Mutating a minibinder against a VOC domain-containing protein

The starting design is a helical minibinder of 73 residues, set against several strands and neighbouring loops of its target, a VOC domain-containing protein from an Acidobacteriota bacterium.

Target sequence: MNSMVDSLFDQYDRGRMTRRHLVQALAALVLPTPALAQDGARASGPIVRGLSVNHVALTVSDVPRSFAFYQRLFGVTKGWPATDAGTGIHMDLPDGYISIDSVAGQKGVITHFAVAVDRMDRVAAKRLADKINSELPDAKARDAYQANTGGSTVNLRDPDGFFVQISSKDGR

Starting design: EEDVYDVLDNFLFNGKISIKDYEIFEEGLEKLGIKTVSEFLENLEDFKEYAKSKGIDDLVDKTISDFLDYLSR

Folding the sequences together gives this model.
Amino acid sequence: MNSMVDSLFDQYDRGRMTRRHLVQALAALVLPTPALAQDGARASGPIVRGLSVNHVALTVSDVPRSFAFYQRLFGVTKGWPATDAGTGIHMDLPDGYISIDSVAGQKGVITHFAVAVDRMDRVAAKRLADKINSELPDAKARDAYQANTGGSTVNLRDPDGFFVQISSKDGR
Amino acid sequence: EEDVYDVLDNFLFNGKISIKDYEIFEEGLEKLGIKTVSEFLENLEDFKEYAKSKGIDDLVDKTISDFLDYLSR
């Protein structure tokens, strides 16, 4: 052990290995090889790759007024509402949408935003929510399924309390 | 057994409930151990007492009524 450690430091001091390789070699001396390999291989990459901002949802005080404002400002078109409980509008853009709704006691707020991922069926949404909760438990992720559209999402909170939705890029 | 959090989240993400009322609902469900729609209906009076304990807001009573109307569909 001491002679092995001395050899590793000697190789590092002579420029025959990088600092990262020295740290890895030292860790291998104190950890079982199968456990180290499993942990190192599993830790690469993000939990899921975000592809785009799918939409931003706003709470406004006057939906027709806000629609007219954004129509004038950006030329948005009225998208098809998924369900109509009376007041909401989706304002379509080429690469996503802005939704506006009104609800008593709230205005001028981003209610949530959504990030698109590549695929999100019901099984994938449940698996993703479980993985998020395992690695980021404060997110309190929950999968959701809408039988009427066949769409699945994962809903969660960011560290500052923003409501975040994960959806498929083709779920529009 | 319908998950009550699915219904509550559907309300938030479709702009039917304010963030304030959502958080009161979510906290109440967690503290009372309510997980399903059936459990919510069975514990409705305890839930209303919880909501009142967080401060009386006319919107809380309306929000509970709207939630019950959604569940009756």

All structures here are computed, and every outcome is a prediction drawn from a modelled interface rather than a measurement.

Helices 1 and 2 of the binder form most of the interface. Its Leu12, Phe13, Ile19 and Tyr22 gather around the target's Phe163. Beside this nonpolar cluster, binder Asp9 and Glu26 form salt bridges with target Arg142, and binder Glu23 pairs with target Arg157. Binder Ser18 and Ile19 meet a target loop at Gln106, while Leu59, on binder helix 4, rests on Ala104 of the same loop. Each mutant is made from the best design so far, called the current lead, and is compared with it.

1. K20W puts a large aromatic ring on binder helix 2, in place of a lysine that has no lasting contact with the target. The mutant ranks lower, and the starting design remains the lead. Trp20 does lie against target Gln106 and Val109, so the contacts do not explain the decline. Touching more of the target is not necessarily a gain.

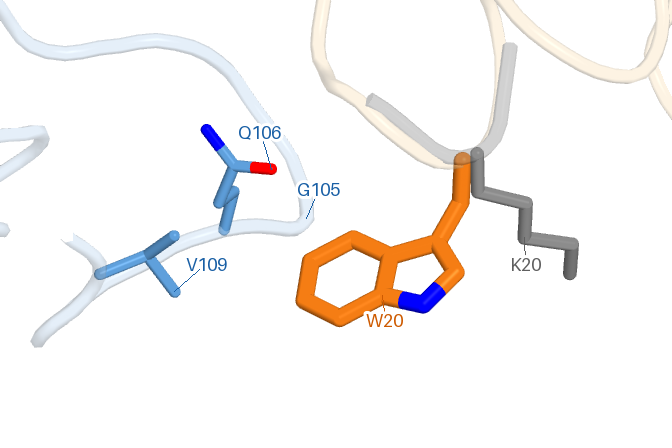
K20W near target Gly105, Gln106 and Val109, with the old side chain in gray, the new one in orange and target residues in blue. Here and below, any dashes link polar atoms that lie close in one sampled model; only those that persist from model to model count as bonds in the text.

2. L12W enlarges the helix 1 leucine that sits against target Phe163. Predicted binding is far weaker, and the mutation is dropped. The binder can no longer be placed on the target with confidence, so there are no new contacts to read. Possibly the double ring of tryptophan is too bulky for the space beside Phe163.

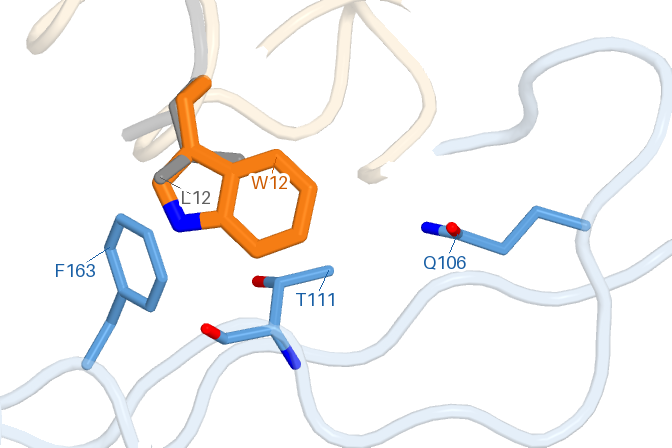
L12W with target Gln106, Thr111 and Phe163.

3. D6Q replaces a helix 1 aspartate that only grazes target Asp143. This mutant ranks higher and becomes the current lead. Gln6 hydrogen-bonds to the backbone of target Asp143 and lies against both that residue and Ala144, while binder Phe13 gains contact with target Val164. The likely benefit is that a negative charge beside another negative charge gives way to a neutral amide, which can donate a hydrogen bond.

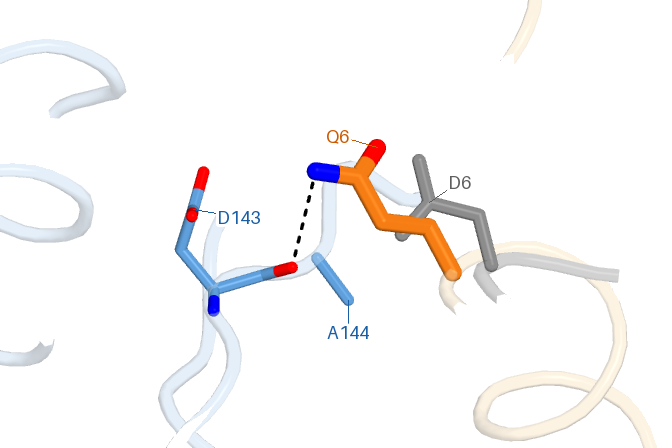
D6Q beside target Asp143 and Ala144.

4. L12V+F13R+E26A alters three interface residues. In the lead, binder Leu12 touches target Phe163, binder Phe13 covers target His112, Asn155, Phe163, Val164 and Gln165, and binder Glu26 pairs with target Arg142. The mutant ranks far lower and is discarded. No reliable arrangement of the complex emerges. Shrinking one nonpolar residue, putting a charge in place of another and removing a salt bridge could each do harm, and this mutant cannot separate them.

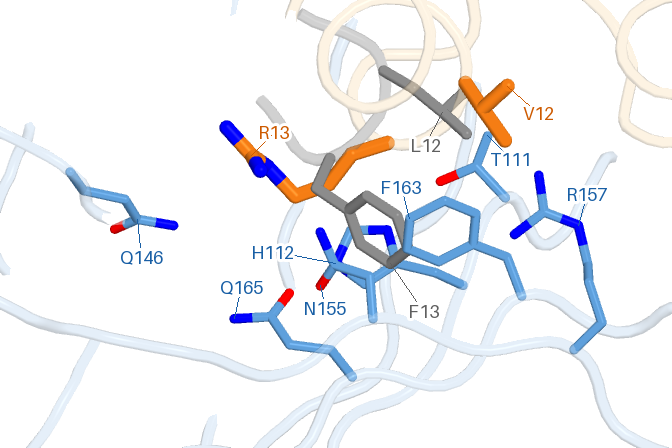
F13R and L12V among target Thr111, His112, Gln146, Asn155, Arg157, Phe163 and Gln165.

5. I19N changes a helix 2 isoleucine that touches target Phe163 and hydrogen-bonds through its own backbone to target Gln106. Predicted binding is essentially unchanged, so the lead keeps Ile19. Asn19 preserves both contacts and adds hydrogen bonds to target Gln106 and the backbone of target Thr111. Binder Glu26 also gains a salt bridge with target Lys140. Polar groups must shed water to pair at an interface, which may cancel the value of the new bonds.

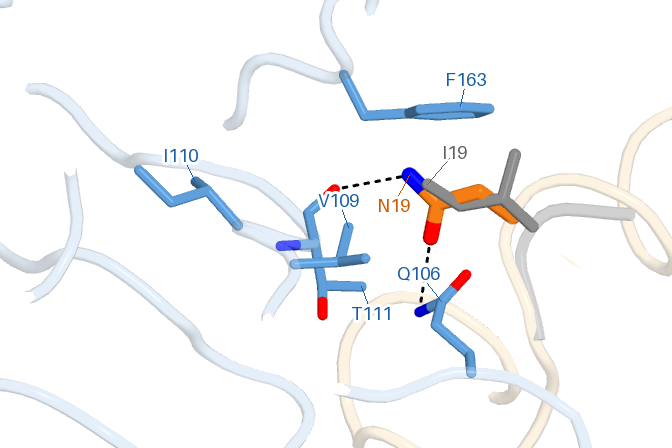
I19N with target Gln106, Val109, Ile110, Thr111 and Phe163.

6. L12V, now on its own, shortens the leucine next to target Phe163. The mutant is predicted to bind much more weakly and is not kept. Val12 still touches Phe163, but binder Asn10 loses the hydrogen bond it makes in the lead to the backbone of target Tyr145. Valine probably fills the space less well, and its branching near the backbone suits a helix poorly. This mutation alone could account for a large drop in mutant 4, though that does not clear the other two.

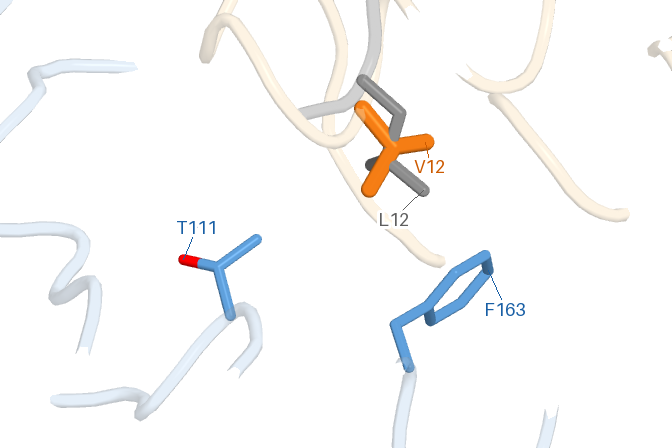
L12V next to target Thr111 and Phe163.

7. L12F exchanges the same leucine, the neighbour of target Phe163, for a single aromatic ring. Predicted binding is stronger, and the current lead now carries D6Q+L12F. Phe12 keeps Phe163 as its partner, while binder Phe13 loses touch with target Val164. Together the variants suggest a space of limited size, in which valine is too small, leucine adequate and tryptophan too large. Phenylalanine seems to fit best, perhaps helped by contact between the rings.

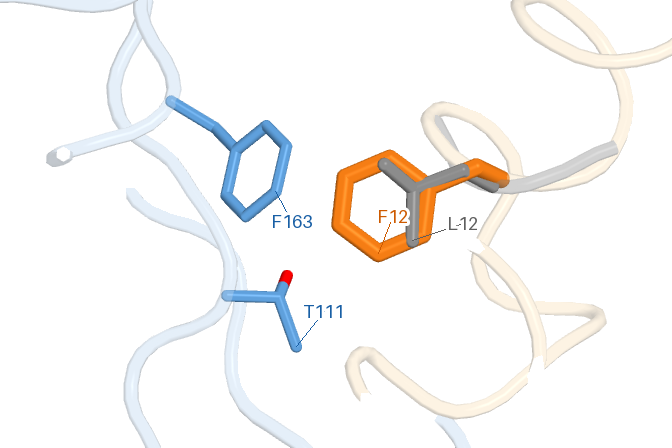
L12F next to target Thr111 and Phe163.

8. Q6N+G28A+K62L shortens the glutamine that touches target Ala144 and, in this lead, hydrogen-bonds to both the backbone and side chain of target Asp143. Binder Gly28 and Lys62 have no regular partner on the target. The mutant ranks about level with the lead, which stays. Asn6 bonds instead to the backbone of target Tyr145, binder Leu62 just brushes target Ala104, and binder Ala28 remains out of contact. One backbone partner may substitute for another, although the accompanying mutations could mask a difference.

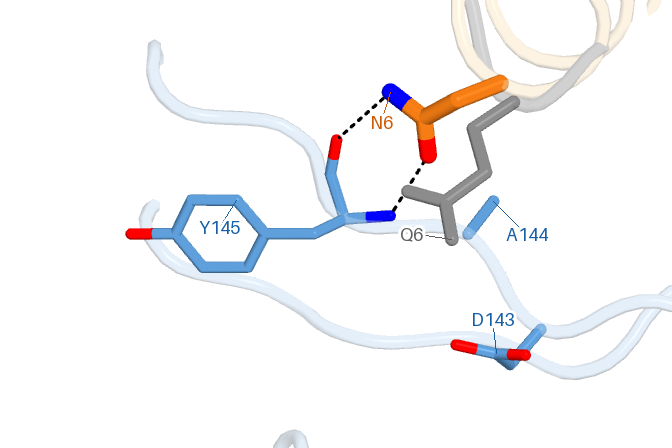
Q6N with target Asp143, Ala144 and Tyr145.

9. Y5L replaces the helix 1 tyrosine that leans on target Arg142. There is no appreciable change in predicted binding, and the lead is retained. Leu5 leans on the same arginine, which suggests that this contact needs neither an aromatic ring nor a hydroxyl group.

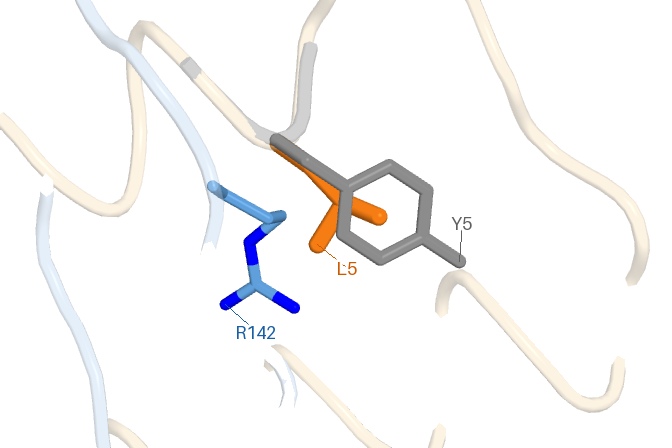
Y5L beside target Arg142.

10. Y5F+Q6Y+F13L falls entirely on helix 1. Binder Tyr5 touches target Arg142, binder Gln6 engages target Asp143 and Ala144, and binder Phe13 lies against target His112, Asn155, Phe163 and Gln165. Predicted binding is much weaker, so none of the mutations goes forward. Phe5 still meets the arginine, but Tyr6 retains only the alanine contact and Leu13 no longer reaches target Asn155. Binder Asn10 loses its bond to target Tyr145, and binder Ser18 and Ile19 lose their holds on target Gln106. New contacts, from binder Asp9 to target Phe163 and binder Glu30 to target Lys140, evidently do not compensate. Positions 6 and 13 are the likelier culprits, but neither is isolated.

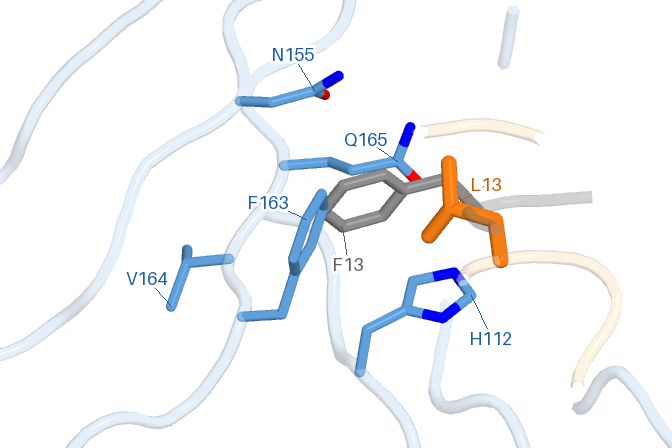
F13L among target His112, Asn155, Phe163, Val164 and Gln165.

11. F13S swaps the ring that spans target His112, Asn155, Phe163 and Gln165 for a small polar side chain. The mutant falls far below the lead and is set aside. Ser13 makes only glancing contact with target His112, Gln146 and Gln165. Binder Ile19 also comes away from target Phe163, although binder Asp9 now touches it. The Phe13 ring appears to be an anchor, covering a surface that serine cannot.

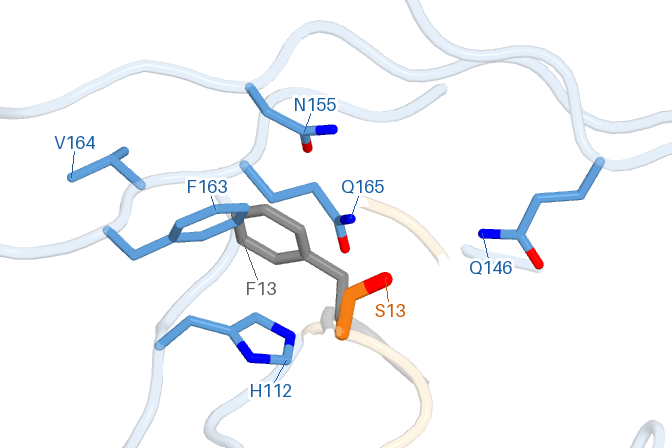
F13S among target His112, Gln146, Asn155, Phe163, Val164 and Gln165.

12. Y5L+N14G+T63S changes the tyrosine on target Arg142, a helix 1 asparagine that skims target Asp101 and Gln146, and a helix 4 threonine with no persistent target contact. The mutant is predicted to bind more tightly, and all three mutations enter the current lead. Leu5 stays on the arginine, Gly14 skims only the aspartate, and Ser63 has no partner, while binder Lys62 now settles against target Ala104. Because Y5L alone was neutral, the gain probably involves N14G, T63S or the combination. A small shift in how the binder sits is possible, but the contacts give no clear explanation.

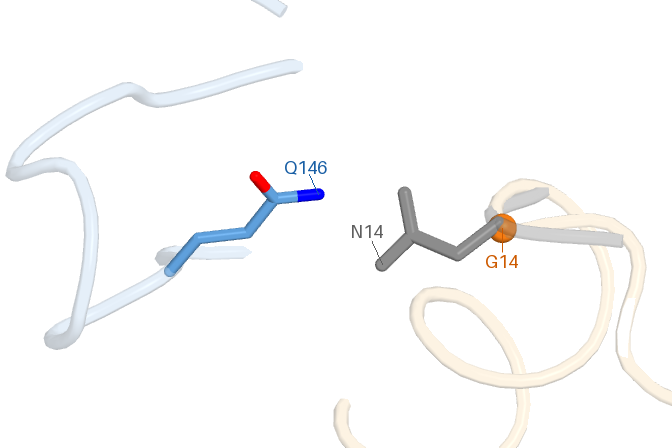
N14G near target Gln146.

13. D69K reverses the charge of a helix 4 residue that lies away from the interface. The ranking hardly moves, and the lead keeps Asp69. Lys69 finds no target partner either, which is presumably why the charge matters so little.

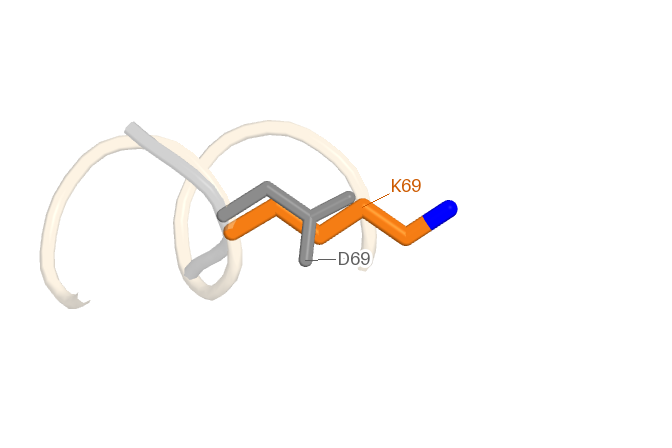
D69K, with no target residue near enough to be drawn.

14. E23K+K62L+D66N reverses the charge of the glutamate that pairs with target Arg157 and touches target Phe163. It also changes binder Lys62, which rests on target Ala104, and binder Asp66, which is off the interface. Predicted binding is about the same, and the lead stands. Lys23 loses the salt bridge but stays on Phe163, and Leu62 only grazes the alanine. Binder Gln6 leaves target Ala144, and binder Ile19 leaves target Phe163. However, target Arg157 gains a hydrogen bond with binder Tyr22 and a salt bridge with binder Glu26, so these neighbours may make up for the lost pair.

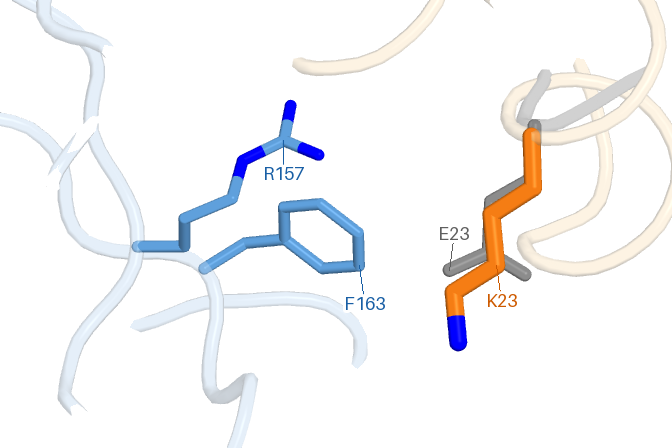
E23K with target Arg157 and Phe163.

15. I19S+E23N+L59G shrinks three side chains. Binder Ile19 and Glu23 both touch target Phe163, and they bond to target Gln106 and Arg157 respectively. Binder Leu59 lies on target Ala104 and Gly105. The mutant ranks lower and is not adopted. Ser19 keeps the backbone bond to the glutamine and adds a side-chain bond, while Asn23 hydrogen-bonds to the arginine, which also pairs with binder Glu26. Yet neither new residue reaches target Phe163, Gly59 has no stable contact, and binder Lys62 leaves target Ala104. The combined loss of packing probably outweighs the polar bonds, though no single mutation can be blamed.

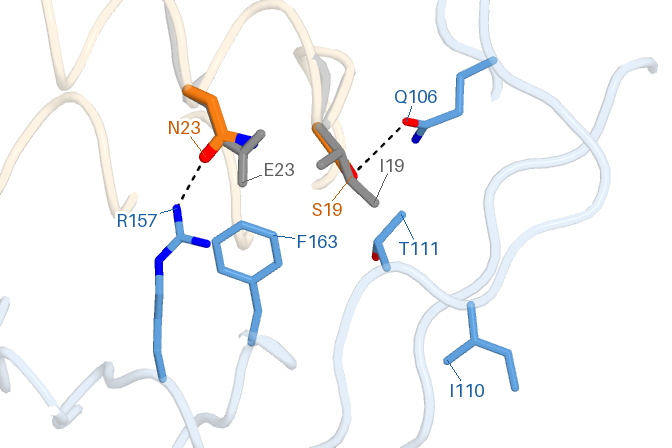
I19S and E23N with target Gln106, Ile110, Thr111, Arg157 and Phe163.

The best design overall is mutant 12, which carries Y5L+D6Q+L12F+N14G+T63S. It ranks far higher than the starting design, and its interface is predicted with confidence.

Final design: EEDVLQVLDNFFFGGKISIKDYEIFEEGLEKLGIKTVSEFLENLEDFKEYAKSKGIDDLVDKSISDFLDYLSR

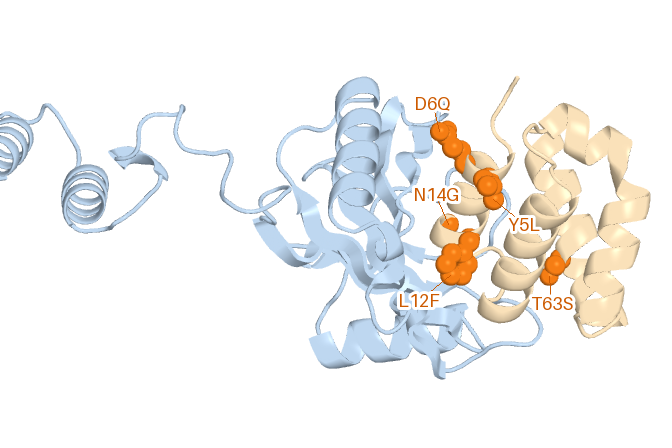
The whole final complex, with the target in pale blue, the binder in pale orange and the side chains that differ from the start as orange spheres.

Against this target, the predictions favor a closely fitted nonpolar cluster around its Phe163, carried by binder positions 12 and 13. Phenylalanine is the best residue tried at both. Avoid valine or tryptophan at 12 and serine at 13. Leucine and arginine at 13 are also suspect, though they appear only in combinations.

Along the target strand from Asp143 to Tyr145, the predictions prefer a neutral amide to an aspartate at binder position 6, with binder Asn10 supplying another bond to the target's backbone. The best design also keeps its acidic Asp9, Glu23 and Glu26 facing target Arg142 and Arg157, although the Glu23 salt bridge appears replaceable when neighbours take over. Binder Gly14 and Ser63 are favored as a set with Leu5, without proof for either alone.

Elsewhere the models allow more freedom, with tyrosine or leucine at binder position 5, isoleucine or asparagine at 19, and either charge at 69. They disfavor tryptophan at 20 and trimming positions 19, 23 and 59 together, so keep the packing that surrounds the central phenylalanines and the contact between helix 4 and the target's Ala104 loop.